Edits to a minibinder for a MarR family regulator

The binder covered a mostly helical surface of a DNA-binding MarR family transcriptional regulator from Actinomycetes, where polar side chains lay among tyrosines and aliphatic residues. All structures and binding effects described here were computed rather than measured.

Target sequence: MTSTRDELTGEIQQRLIRFIAEVVLYNQAVSAKVGLGASDSQFMTLLQTYGPLTPRQLAEHTGLTSGTVTGVIDRLESHGFVTRKPDPGDRRKVVVTPSMEAIQEKLVPLYADQGAQMQQLLATRSVDELRVILAFLTDSVDNAVAPD

Starting binder, 74 residues: SREEEFAEARAEVKELFIRIRDKAREAGSPERRMYYVQLANNVFLRAAAFLIERYGMSDDEFRELKEFRQRTFQ

In silico complex, binder last:
Amino acid sequence: MTSTRDELTGEIQQRLIRFIAEVVLYNQAVSAKVGLGASDSQFMTLLQTYGPLTPRQLAEHTGLTSGTVTGVIDRLESHGFVTRKPDPGDRRKVVVTPSMEAIQEKLVPLYADQGAQMQQLLATRSVDELRVILAFLTDSVDNAVAPD
Amino acid sequence: SREEEFAEARAEVKELFIRIRDKAREAGSPERRMYYVQLANNVFLRAAAFLIERYGMSDDEFRELKEFRQRTFQ
């Protein structure tokens, strides 16, 4: 009994580690699939999180030179992920605006595919098994304590 | 009801953005702050996909969630 419990808990922990790694790798695969390199993905992350930013603000966040920032913006615009629009406060300045349409059409569905894979796995479980899985995940969330 | 479940799911996602924003503000380095910004974006993309698929979240509701995240991090 003790040996069986130790074996099962050890195997579950190993699978959780691998599961976490696979989720992270999926994020990288999505970027590659839509043709975004590391700097491109960093800009999209900033723009989706903060909203429209000027090229200067993008340079400040990333530490990149103005020439490199322009090149990344040009590439994102050519792929349809951003547009340049006049700054509402100063129409001679431009802001780089993320395209909601591109995010909804190109990025969101790829994460829906990952969710569908999880749904397929859940669909193979009995109601009793689902209750056990739910209880474990609920306890994990409810007992999550930040370090420090 | 389905409408109540959807409202609760949206509220939980918004609460998570607030928690992640607080972590980003507590970060002691630009690198650590960027980690939390990336986490928020990954949460948003997965949450949006789930809310669309499960509850049929509309384009207007998607825009509202996006704008909430942006205001929270600004």

The binder met the target through its second and third helices. Each variant was made from the best design up to that point, called the working design, and compared with it.

Incorporating M34S/Q70M was predicted to reduce affinity. Binder Met34, in helix 2, had rested against target Gln42, Thr45 and Leu46, and binder Gln70, in helix 3, against target Tyr50 and Gly51. The variant could not be placed reliably on the target. Serine may have been too small to replace the methionine, but the two edits were not separated.

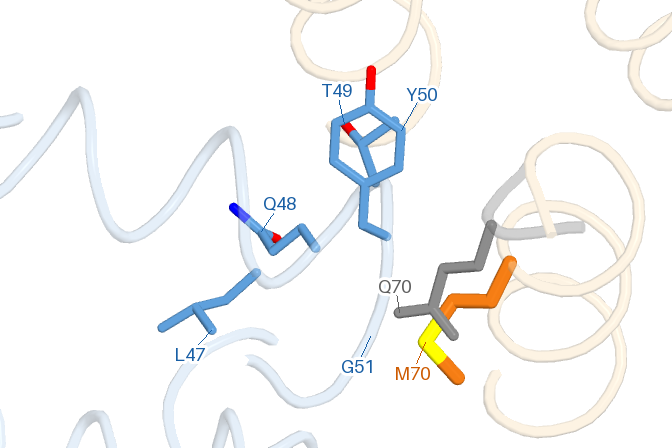
Q70M near target Gln48, Tyr50 and Gly51, with the old side chain gray, the new one orange and target residues blue. The close-ups each come from a single predicted structure, whose polar contacts are dashed; the description keeps to bonds found in a majority of the models.

According to the prediction, the F62G/Q70K variant bound about as well as the working design. Binder Phe62, in helix 3, had covered target Met100, Gln104 and Val108, whereas glycine made no lasting contact. Binder Lys70 touched only target Tyr50, which gained a hydrogen bond from binder Arg33. Several other contacts lapsed, and the contacts did not explain why so much loss was tolerated.

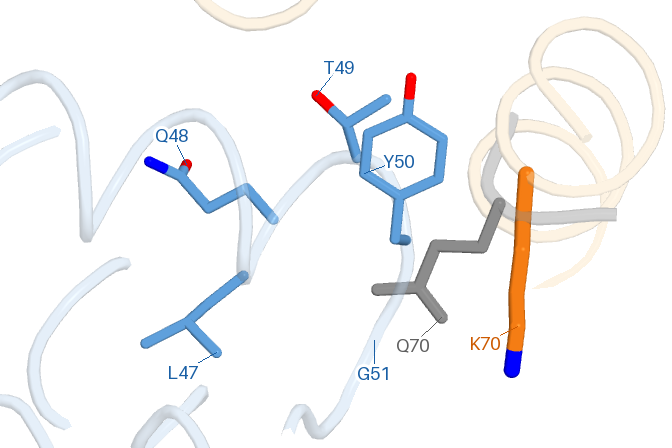
Q70K near target Tyr50 and Gly51.

The computed effect of N42M/F62M on binding was roughly neutral. In helix 2, binder Met42 replaced the asparagine's hydrogen bond to target Asn27 with simple packing, while binder Met62 reached only target Gln104. Neither that hydrogen bond nor the aromatic ring appeared essential.

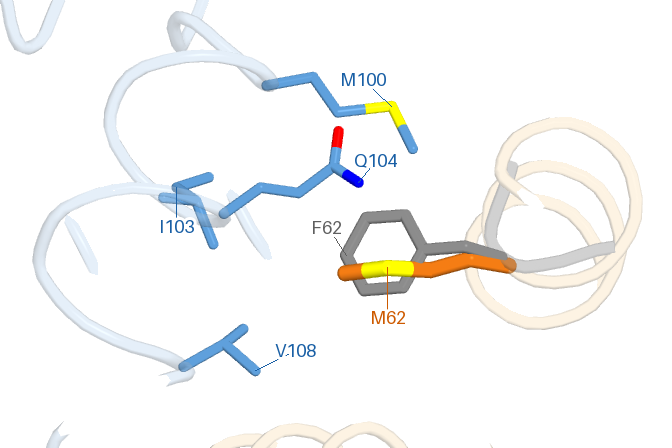
F62M with target Met100, Gln104 and Val108.

The L45A/A49F variant was predicted to be a much weaker binder. In helix 2, binder Leu45 had lain against target Tyr111, and binder Ala49 against target Tyr111 and Ala112. No dependable binding arrangement emerged after the edits. Shrinking the leucine may have left a gap, and the phenylalanine may have crowded a close approach between helices.

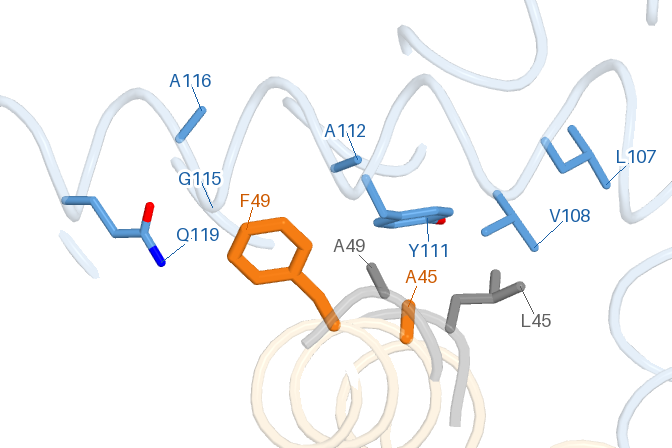
L45A/A49F near target Val108, Tyr111 and Ala112.

The modelled effect of N42R/R46D was close to neutral. Binder Arg46, in helix 2, had hydrogen-bonded to target Asn27 and Gln114 and leaned on Tyr111, which the aspartate only grazed. The new binder Arg42, one helical turn away, took over those contacts and also bonded to the backbone of target Val23. The arginine's role thus seemed transferable between the two positions.

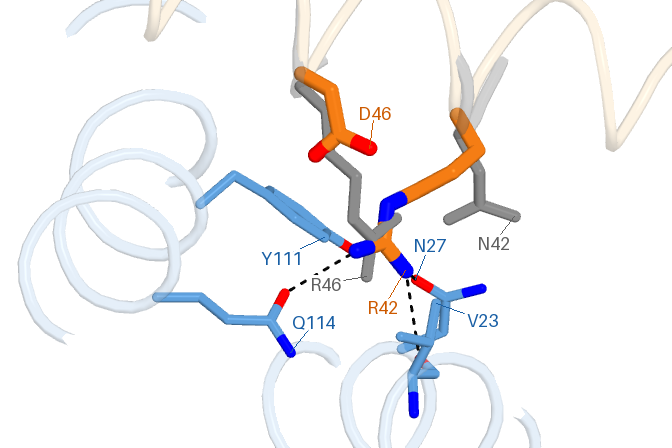
N42R/R46D with target Val23, Asn27, Tyr111 and Gln114.

Predicted affinity after F62T was essentially unchanged. Binder Thr62 retained target Gln104 but gave up Met100 and Val108, and binder Arg63 also left target Met100. This single edit supported the inference that the phenylalanine contributed little. The starting sequence remained the working design.

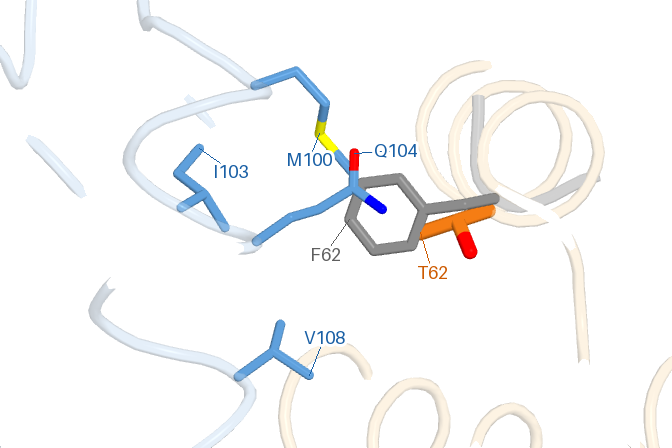
F62T with target Met100, Gln104 and Val108.

Incorporating N41S was expected to boost affinity. Binder Asn41, in helix 2, had packed against target Thr45 and Gln48, while serine kept the former contact and hydrogen-bonded to the latter. Binder Val37 also gained packing on target Thr45 and Leu46 and a backbone hydrogen bond to Thr49. The shorter polar side chain probably let the helix settle closer, and N41S entered the working design.

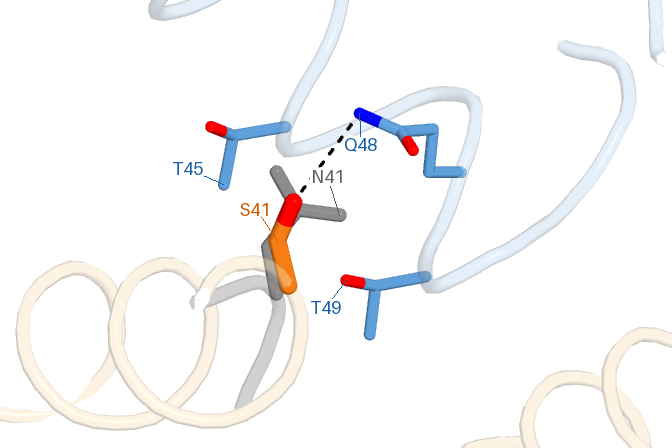
N41S with target Thr45, Gln48 and Thr49.

In the prediction, V37N/Q70Y bound much like the working design. Binder Asn37 exchanged the valine's contacts across target Thr45, Leu46, Thr49 and Tyr50 for a hydrogen bond to Tyr50. Binder Tyr70 covered target Tyr50 and Gly51 as glutamine had, while binder Ser41 and Arg69 lost their hydrogen bonds to target Gln48. The new bond or the larger ring may have offset these losses, but neither edit was kept.

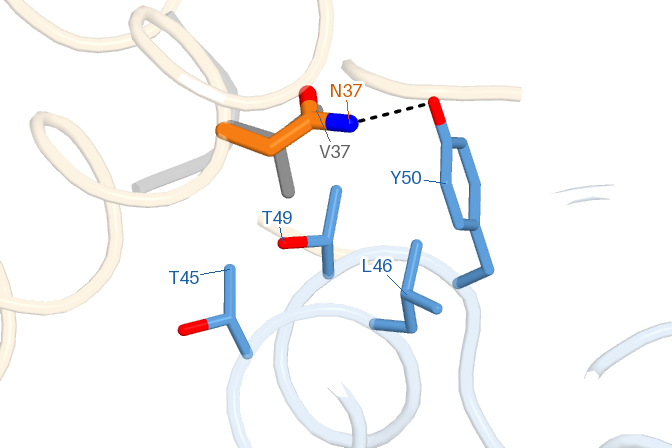
V37N with target Thr45, Leu46, Thr49 and Tyr50.

Judged against the working design, the computed effect of D59S/R69L was an improvement. In helix 3, binder Ser59 preserved the aspartate's hydrogen bond to target Gln104. Binder Arg69 had lain along target Gln48 and bonded to its backbone, whereas leucine packed against Thr49. A compact nonpolar group may have suited the threonine's methyl, although removing the aspartate's charge could also have helped. Both edits were carried forward.

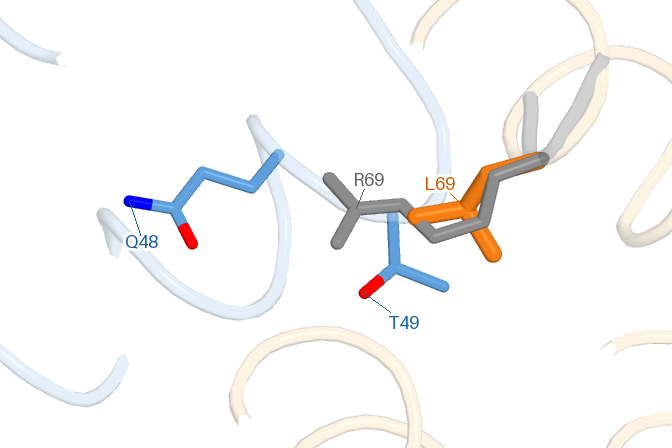
R69L with target Gln48 and Thr49.

The S41T/L69D variant was modelled as a weaker binder. Binder Thr41 traded the serine's bond to target Gln48 for packing there and hydrogen bonds to Thr49 and the Thr45 backbone. Binder Asp69 scarcely reached target Gln48 and Thr49, although binder Lys66 gained contacts with Gln48 and binder Asn42 with target Asn27. Losing the leucine's packing, or crowding from the threonine's methyl, may have outweighed these gains.

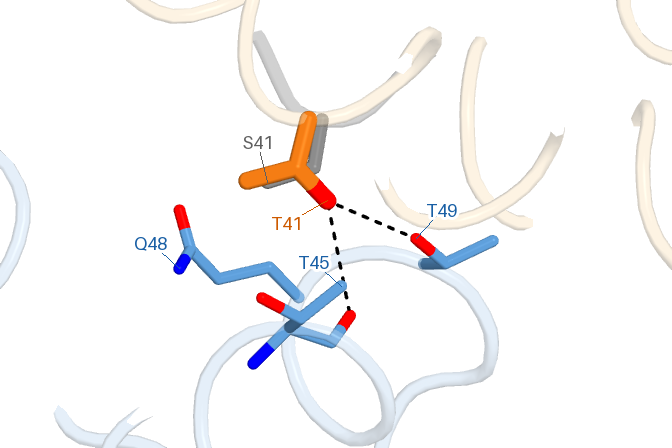
S41T with target Thr45, Gln48 and Thr49.

The predicted effect of R63E was about neutral. Binder Arg63, in helix 3, had rested on target Met100, which glutamate only brushed. Tolerance of a charge reversal suggested a peripheral position, and the arginine stayed.

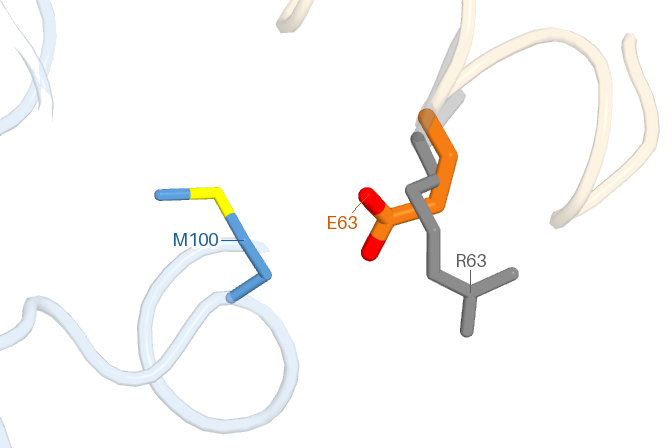
R63E beside target Met100.

Computed affinity after S58T/K66M was improved. Binder position 58, in a loop, had no persistent target contact with either residue. In helix 3, binder Lys66 had by then been only skimming target Met100, whereas methionine nestled among Gln48, Pro98, Met100 and Ile103. An uncharged, flexible chain plausibly suited this largely nonpolar hollow, though K66M was not tested alone. Both edits joined the working design.

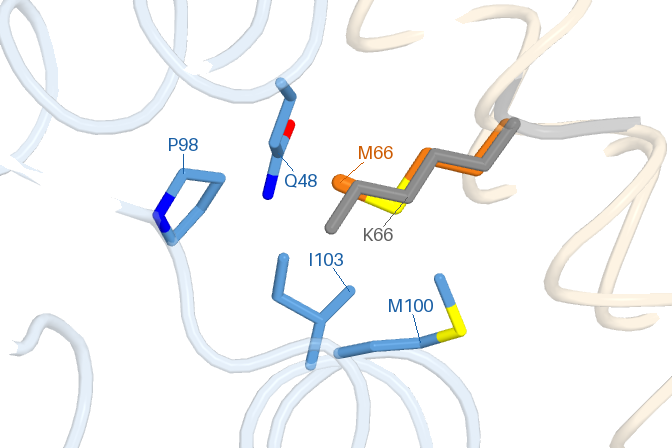
K66M with target Gln48, Pro98, Met100 and Ile103.

Incorporating R46E/A49V was predicted to reduce affinity sharply, and no convincing complex was obtained. Binder Arg46 had been bonding to target Asn27, Gln114 and the Val23 backbone. Glutamate could not donate those bonds, and this time no arginine at binder position 42 stood in. The branched binder Val49 may also have been too bulky against target Tyr111 and Ala112.

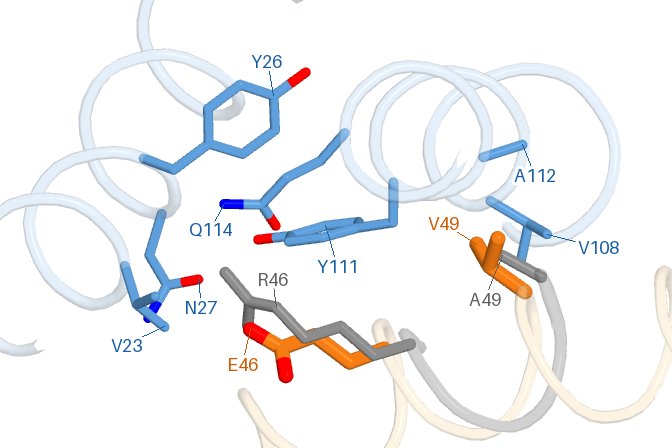
R46E/A49V laid onto the earlier design's pose, near target Asn27, Tyr111, Ala112 and Gln114.

According to the prediction, A48Q/A49Q bound worse than the working design. In helix 2, both glutamines packed against target Val108, which binder Ala48 had hardly reached, and binder Gln49 retained target Tyr111 and Ala112. Binder Arg32 and Tyr35 picked up contacts near the target's C-terminus, including a salt bridge from Arg32 to target Asp148, while binder Val37 lost target Thr45. The longer polar chains may have shifted the helix and been costly to bury.

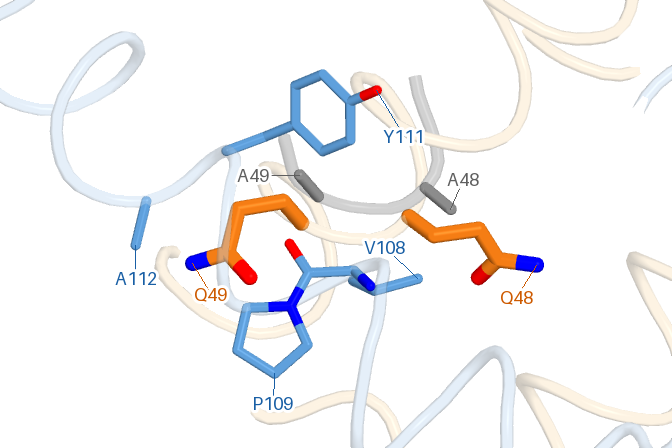
A48Q/A49Q with target Val108, Tyr111 and Ala112.

The modelled effect of L45F was a reduction in binding. Binder Phe45 kept the leucine's contact with target Tyr111 and extended to Gln48, Ile103, Leu107 and Val108. Binder Asn42 bonded to target Asn27, but binder Met66 lost target Pro98. Despite touching more of the target, the ring may have overfilled the space and displaced the methionine.

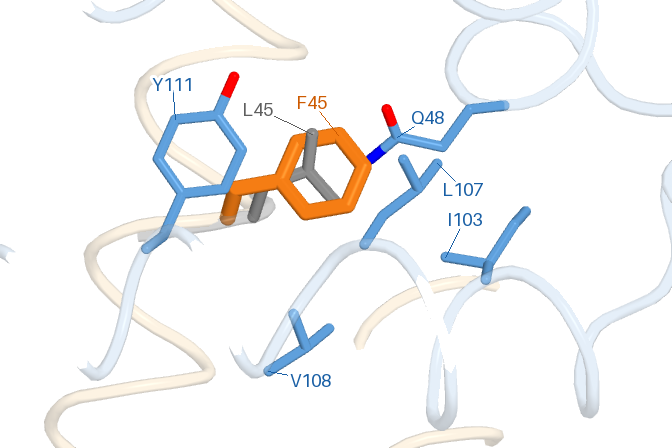
L45F with target Gln48, Ile103, Leu107, Val108 and Tyr111.

The R46L/F73M variant was expected to be a weaker binder. Binder Leu46 still lay on target Tyr111 but made none of the arginine's hydrogen bonds. Binder Met73, in helix 3, met target Thr49 and Tyr50 as phenylalanine had. Binder Val37 lost target Thr45 and Leu46, while binder Gln38 bonded to target Thr45 and binder Ala48 reached target Val108. The missing arginine was a likely cause, though losing the aromatic ring may have contributed.

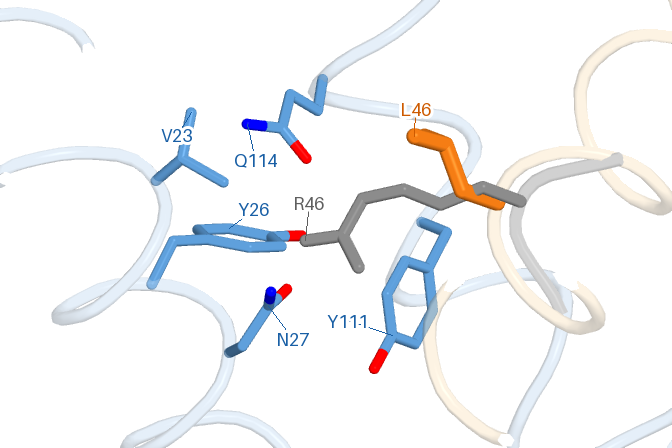
R46L with target Val23, Asn27, Tyr111 and Gln114.

The best design overall carried N41S/S58T/D59S/K66M/R69L. It was predicted to bind far better than the starting design, with a confidently modelled interface.

Final binder: SREEEFAEARAEVKELFIRIRDKAREAGSPERRMYYVQLASNVFLRAAAFLIERYGMTSDEFRELMEFLQRTFQ

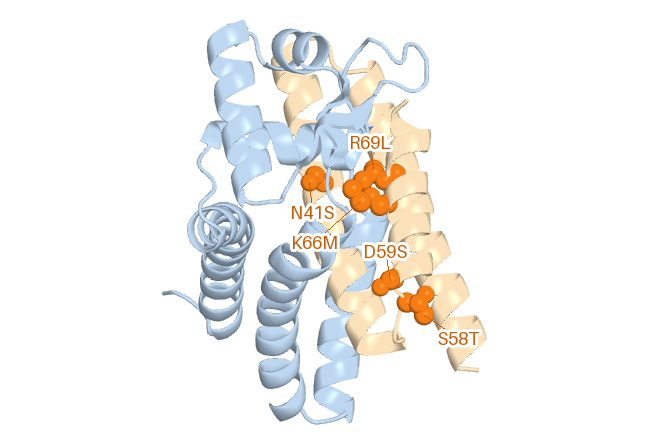
The final complex, with the target pale blue, the binder pale orange and side chains that differ from the start as orange spheres.

Along target Thr45 to Tyr50, the predictions favored a small polar serine at binder position 41, the only gain traced to a single edit. They also favored leucine at binder position 69 and methionine at 66, the latter filling the hollow by target Pro98, Met100 and Ile103, though each arrived with a second edit. Binder Met34, Val37 and Phe73 completed the nonpolar cover, with less evidence for their individual importance.

Around target Tyr111, the predictions favored leucine at binder position 45, alanine at 49, and an arginine at 46, or alternatively 42, donating hydrogen bonds to target Asn27 and Gln114. Binder positions 62 and 63 were permissive, and 70 accepted lysine or tyrosine in paired edits. The changes to avoid were phenylalanine at 45 and, on the evidence of paired edits, enlarging Ala49, removing the arginine without a replacement, serine at 34 and aspartate at 69.